The binder covered a patch of the RES family NAD+ phosphorylase from Microvirga made up of a helix near the C terminus, the short strand and tail that follow it, and a neighbouring arginine and leucine from earlier in the chain. All structures and outcomes here were computed, with each change judged by how a predicted interface scored, and nothing was measured at the bench.

Target sequence: MPPHATPPLPPAWLNSSKLPVEVVSAGTSLFRVHRHTFDPVFFGPGAGKPAAYRFDAPNGEYGVLYIGFELESAFVETLLRNPAVRLVSQSEIDERHWTEFQTTRELRLAMMHGNGLSTMGATAIVTSGGYPRSRAWSHAIWSHPDSVDGIAYQSKHDPERKCIALFDRAADAINLHNGPQPFNTSWIAETLKHYGKGLDVS

Starting minibinder, 79 residues: MKKPIDREEIRRALERGDPGAVLVLMAPLYSLEQMKQIMRIHEDLVPGFEAVSLEDRDGWRIYRYRLNGRPKVVAVAVD

Co-folded model of the target and the binder:
């Protein structure tokens, strides 16, 4: 796909059709990587603050919590964002903890990957391109009559790693299960090796 | 599996990238002893690069060098 292609806007017919829904069962582990000084549960960006992340509400209509289906999903999205960079800073890793949540009920997520893209009139560039268009899709999905709990999507940094942009309407659907805790050294070694990265300890 | 050292390949890589990144790129392809030779090649080709040590410890290959007088430590996971 050309990297300069403009992501499509949500089509006018989206509200009159059913969203493609991916279900996450109750009791499912989900993972977040976050600075160790912050509460792991934060549906951002917060009152009066501008949108910061890809699926944030365009005008502050709702909060969004970013989580991964696997710890690797959350790690890639936080610490392996630039594929041209071969060195990951030990100090950047040390500033972060990870937290395991567990779902307390079923989550219904708009499937912004696979055939869900075509079903909604989207393409993969909605989840990998410029933020203003991604936020337009976030708002269209959030305001959709199906009232889904969030968006399931693939990381643009490793499409085998699935992520969730969870809407604050689903705040009661996750509990802290394990952590926050620092990364295990052997886990870091295996994960950096998997992605062909080295560790900058300087 | 062990690749022969090609000094011209290393020179081209160093023209395009950070010396530490080149060490990371090459580490899976070479033995510890070969990477010591590659660090000496870095010294020859990169102004301000000074190799200090290279050792395997606890599953990591640890590259210590100075770059423009600043100490650097880069670790790459090994089998």
């Amino acid at each position: 796909m050309p990297p300069h292609a403009t992501p499509p806007l949500p089509p006018a017919w989206l509200n009159s059709s059913k969203l493609p829904v991916e279900v996450v069962s109750a009791g499912t582990s989900l993972f977040r990587v976050h600075r160790h000084t912050f509460d792991p549960v934060f549906f951002g960006p917060g009152a009066g603050k501008p949108a910061a992340y890809r699926f944030d509400a365009p005008n502050g209509e709702y909060g969004v919590l970013y989580i991964g289906f696997e710890l690797e999903s959350a790690f890639v999205e936080t610490l392996l964002r630039n594929p041209a960079v071969r060195l990951v800073s030990q100090s950047e890793i040390d500033e972060r903890h990870w937290t395991e949540f567990q779902t307390t009920r079923e989550l219904r997520l708009a499937m912004m990957h696979g055939n869900g893209l075509s079903t909604m009139g989207a393409t993969a560039i909605v989840t990998s391109g410029g933020y203003p268009r991604s936020r337009a899709w976030s708002h269209a999905i959030w305001s959709h009559p199906d009232s889904v709990d969030g968006i399931a999507y693939q990381s643009k940094h490793d499409p085998e790693r699935k992520c969730i942009a969870l809407f604050d309407r689903a705040a009661d659907a996750i509990n802290l299960h394990n952590g926050p805790q620092p990364f295990n050294t052997s886990w870091i070694a295996e994960t950096l090796k998997h992605y062909g990265k080295g560790l900058d300890v300087s | 599996m062990k690749k022969p050292i090609d000094r011209e390949e290393i020179r081209r890589a160093l023209e395009r990238g950070d010396p530490g990144a080149v060490l990371v790129l090459m580490a899976p392809l070479y033995s510890l002893e070969q990477m010591k030779q590659i660090m000496r090649i870095h010294e020859d080709l990169v102004p301000g690069f000074e190799a200090v040590s290279l050792e395997d410890r606890d599953g990591w290959r640890i590259y210590r060098y100075r770059l423009n007088g600043r100490p650097k430590v880069v670790a790459v996971a090994v089998d």

In the starting model, the binder's third strand paired with the target's backbone, V73 hydrogen bonding to target V201 and S202, and A75 to target L199. Binder V74 rested on target L87. From the binder's second helix, A21 met target R86, while V24 nestled among target R86, L87, K197 and G198. Binder W60 lay against target A189 and L199, A77 touched target A189, and D79 formed a salt bridge with target K193. Each mutant was made from, and compared with, the best design so far, called the reference.

## Mutant 1: P4E, L25R, M35A, H42Y

Together, P4E, L25R, M35A and H42Y were predicted to diminish binding. Of the original residues only L25 reached the target, grazing R86, and none of the replacements made a lasting contact. An arginine near target R86 may have been repelled, but the other changes could equally have disturbed the binder's fold.

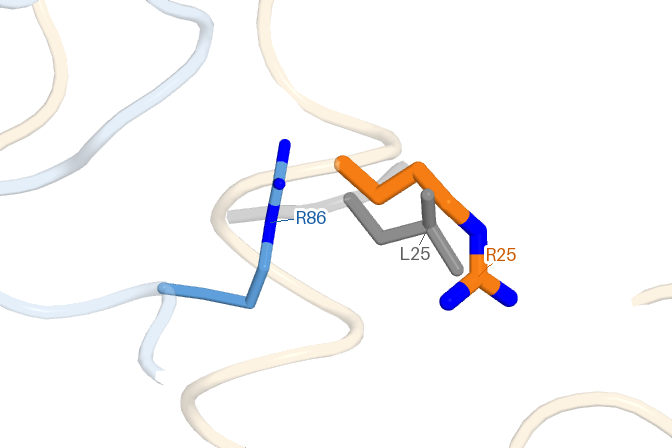
L25R is shown near target R86, with the old side chain gray, the new one orange and the target residue blue. In every panel, a dashed line is a polar contact in that particular model; only those that persist from model to model count as bonds in the text.

## Mutant 2: L32A

L32A left predicted binding about the same and was not kept. Neither leucine nor alanine at this site in the binder's third helix engaged the target consistently.

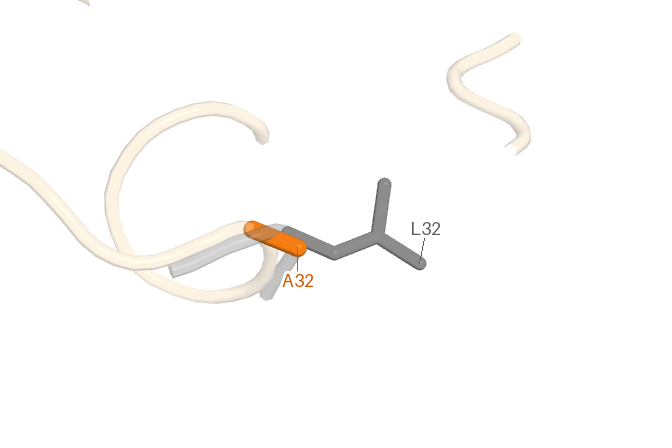
L32A is shown with no target residue close enough to draw.

## Mutant 3: G20H, A21R, V73Y, D79E

The combination of G20H, A21R, V73Y and D79E was far inferior by the score. The binder could no longer be placed reliably, so there were no new contacts to read. All four positions had touched the target, and all received larger side chains. Crowding was a plausible cause, particularly where G20 and A21 had faced target L87 and R86, but no single change could be blamed.

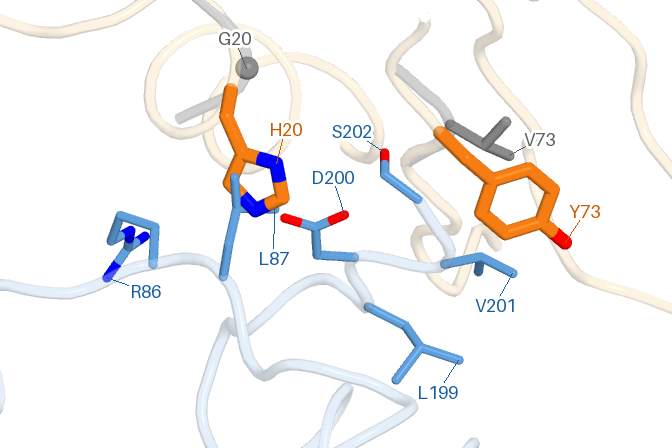
V73Y and G20H are laid onto the reference pose, beside target R86, L87 and L199 to S202.

## Mutant 4: A21S, V24A, A75G, D79N

A21S, V24A, A75G and D79N were jointly expected to reduce affinity sharply. Again the binder's placement was uncertain. Alanine would fill less of the space V24 had occupied, glycine could loosen the strand paired with target L199, and asparagine lacks the charge for a salt bridge to target K193. These possibilities, and any effect of the serine, could not be separated.

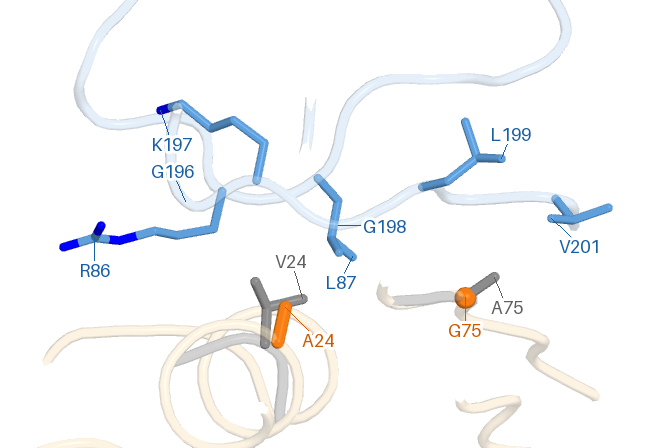
V24A and A75G appear with target R86, L87, G196 to L199 and V201.

## Mutant 5: A77Y

A77Y was predicted to improve binding, and this mutant became the reference. Alanine on the third strand had reached only target A189, whereas tyrosine lay against both A189 and K193 on the target helix. The salt bridge from binder D79 to K193 disappeared. An aromatic ring suits the long hydrocarbon stem of a lysine, and the broader contact apparently outweighed the lost charge pair.

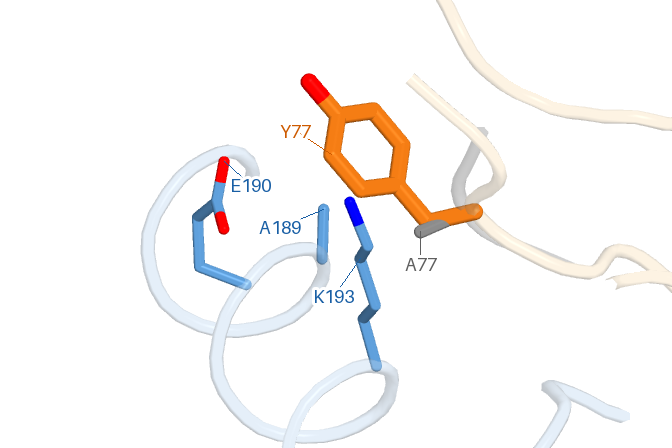
A77Y is shown beside target A189, E190 and K193.

## Mutant 6: A21L

With A21L, binding was predicted to be severely impaired. Leucine still touched target R86, but binder V24 lost its contacts with target R86 and K197. The larger side chain probably propped the second helix away from the surface, at its neighbour's expense.

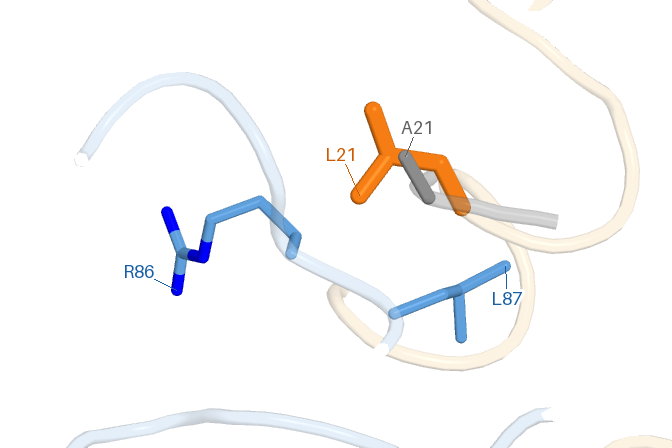
A21L is shown with target R86 and L87.

## Mutant 7: V24L

V24L was inferior by the score. Leucine kept the contacts with target R86, L87 and K197 but lost the one with G198. Both residues are hydrophobic, so shape was the likely issue, with compact valine sitting more snugly against the target backbone.

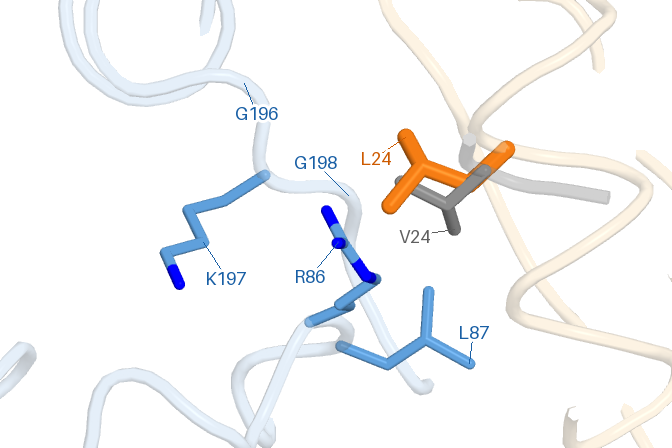
V24L is shown among target R86, L87 and G196 to G198.

## Mutant 8: L25D

L25D made little difference to expected affinity, and the reference stood. Aspartate replaced leucine's nonpolar contact with target R86 by a salt bridge, while binder V24 lost touch with that same arginine. The gain and the loss may have cancelled.

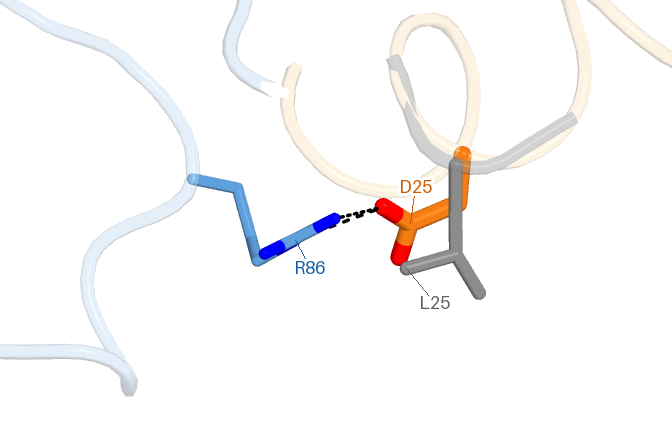
L25D is shown next to target R86.

## Mutant 9: V78I

The score was essentially indifferent to V78I, which was not retained. Valine and isoleucine alike only brushed target K193 from the binder's terminal loop, so the added carbon seemed to have little to rest against.

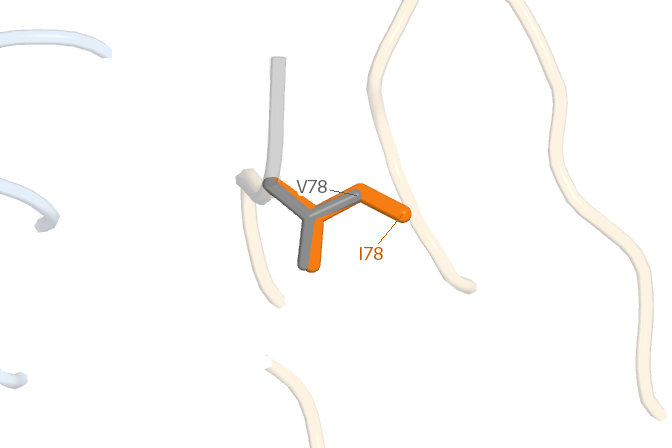
V78I is shown without target residues, none being near enough to draw.

## Mutant 10: V73T

V73T was predicted to leave binding much as it was, and valine stayed. Threonine preserved the hydrogen bonds to target V201 and S202, as well as the packing against V201. It shares valine's branched shape and preference for strands, which probably explained why the pairing tolerated it.

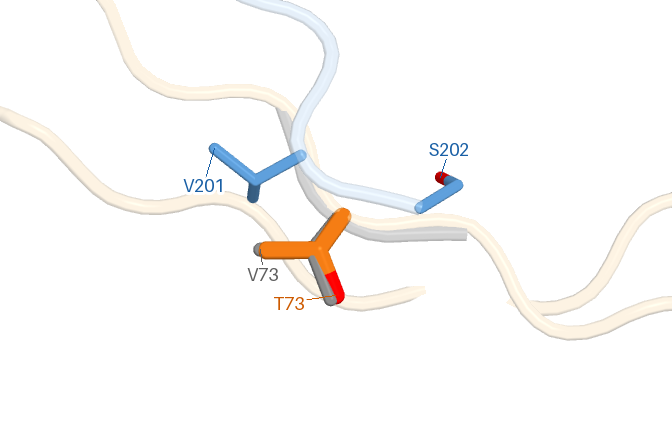
V73T is shown alongside target V201 and S202.

## Mutant 11: V74I

V74I was expected to enhance affinity and was carried forward. This third-strand position leaned on target L87 both before and after, so no new partner accounted for the gain. Isoleucine may simply have filled the space against that leucine more completely while remaining comfortable in a strand.

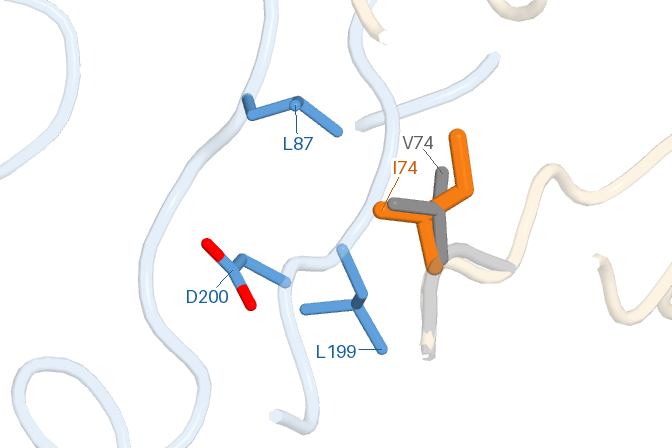
V74I appears with target L87, L199 and D200.

## Mutant 12: P71R

P71R scored about level with the reference and was set aside. Like proline, arginine made only glancing contact with target S202, and its charge found no steady partner on the target.

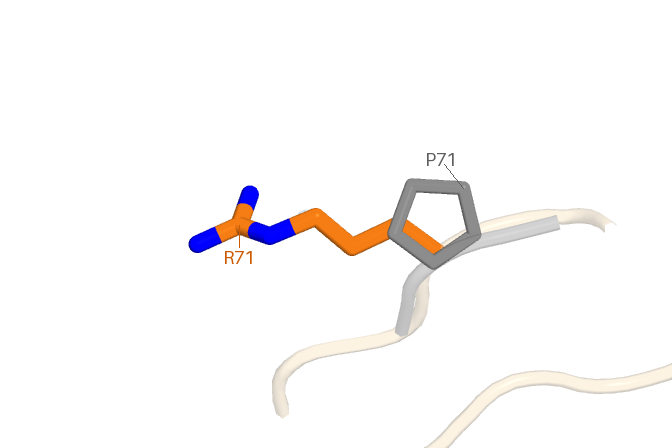
P71R is shown with no target residue within drawing range.

## Mutant 13: V24D

V24D was predicted to diminish binding greatly. Aspartate still touched target R86 and L87, and even gained a salt bridge to R86 and a hydrogen bond to the backbone of G198, but it gave up valine's packing against K197 and G198. Stripping water from a carboxylate is costly, and in this sheltered spot the new polar bonds probably failed to repay that cost.

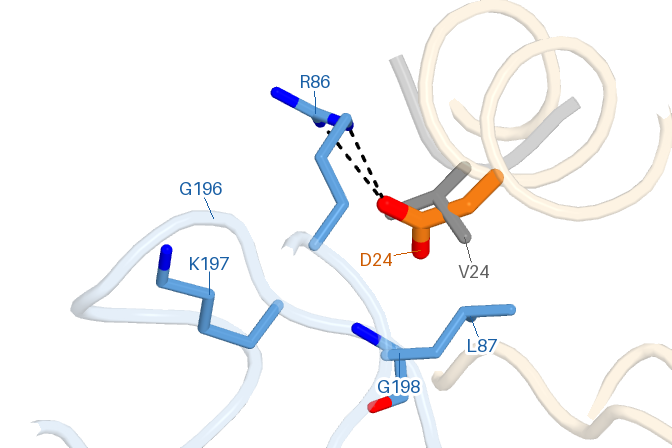
V24D is shown amid target R86, L87 and G196 to G198.

## Mutant 14: L25D

Tried on the reference that now carried I74, L25D was superior by the score and was kept. Leucine had only skimmed target R86 here, and aspartate formed a salt bridge with it. Compared with mutant 8, there was less leucine contact to surrender and no accompanying loss at binder V24, which may explain the different result. How I74 might have shifted that balance was unclear from the contacts.

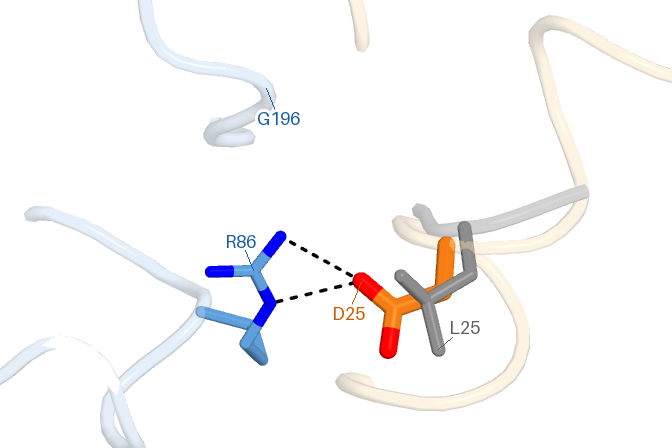
L25D is shown with target R86 and G196.

## Mutant 15: A21M

A large reduction in affinity was expected from A21M. Methionine touched target R86 just as alanine had, so the contacts alone did not explain the drop. Taken with A21L, it suggested too little room for a long side chain, even a flexible one.

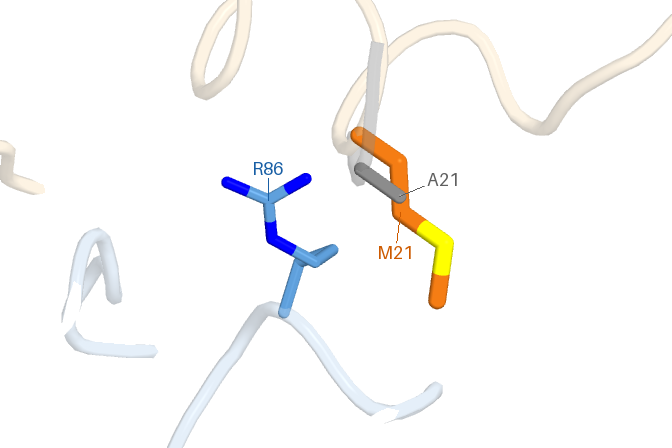
A21M is shown beside target R86.

## Mutant 16: G20F

G20F was predicted to impair binding badly. Glycine had scarcely reached target L87, whereas phenylalanine pressed on both R86 and L87, and binder V24 lost its hold on L87. The ring seemed to act as a wedge where the helix needed to approach closely.

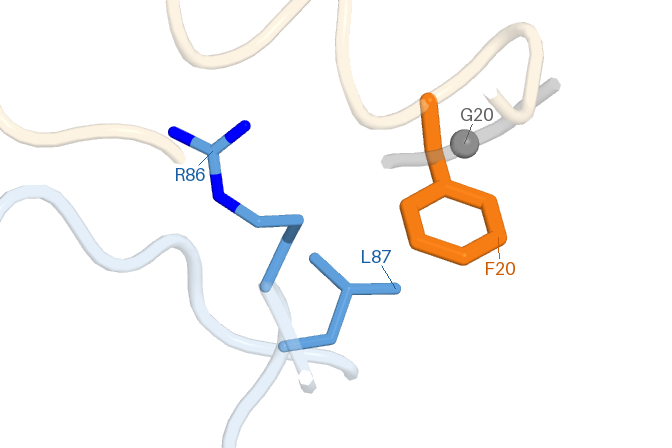
G20F appears with target R86 and L87.

## Mutant 17: A21S, Q37E, K72R, D79A

A21S, Q37E, K72R and D79A together were predicted to boost binding, and all four entered the reference. Binder K72 had only grazed target S202, but R72 hydrogen bonded to it and formed a salt bridge with target D200, as arginine's broad guanidinium group is well suited to do. S21 kept the contact with target R86, A79 kept a backbone hydrogen bond to target K193, and position 37 stayed off the interface. K72R was therefore the likeliest contributor, although no mutant isolated it.

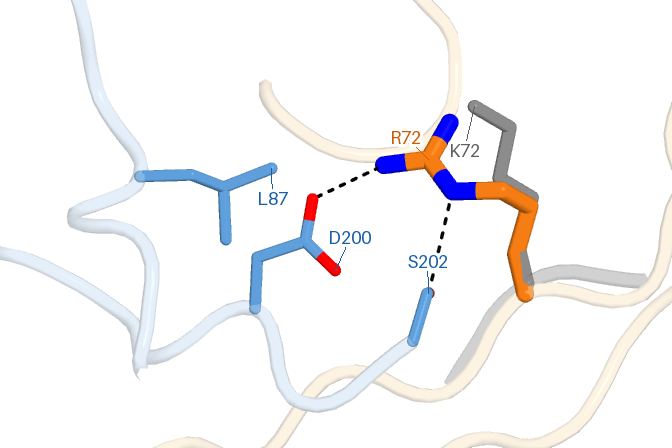
K72R is shown with target L87, D200 and S202.

## The resulting design and its interface

Mutant 17 was the best design overall, far superior to the start by the score and with a confidently predicted interface. It carried A21S, L25D, Q37E, K72R, V74I, A77Y and D79A.

Final sequence: MKKPIDREEIRRALERGDPGSVLVDMAPLYSLEQMKEIMRIHEDLVPGFEAVSLEDRDGWRIYRYRLNGRPRVIAVYVA

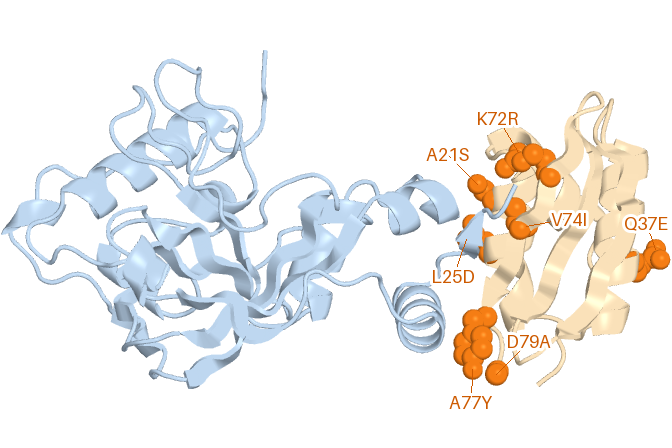
The whole final complex is shown with the target pale blue, the binder pale orange and the side chains that differ from the start as orange spheres.

The predictions favored a binder strand paired, through positions 73 and 75, with the target backbone at L199, V201 and S202. Along that strand they accepted valine or threonine at 73, and preferred isoleucine at 74 against target L87 and tyrosine at 77 across target A189 and K193. Arginine at 72, facing target D200, looked useful, though it was tested only alongside other changes. Binder W60 covered target A189 and L199 in both the first and final designs but was never varied, and an acid at 79 appeared dispensable.

On the binder's second helix, the predictions favored a close fit against target R86 and L87: glycine at 20, a small residue such as alanine or serine at 21, and valine at 24. Aspartate at 25 supplied a partner for R86, with a predicted benefit once I74 was present. The changes to avoid were bulk at 20 or 21 and a longer or charged side chain at 24, even where they brought new contacts of their own.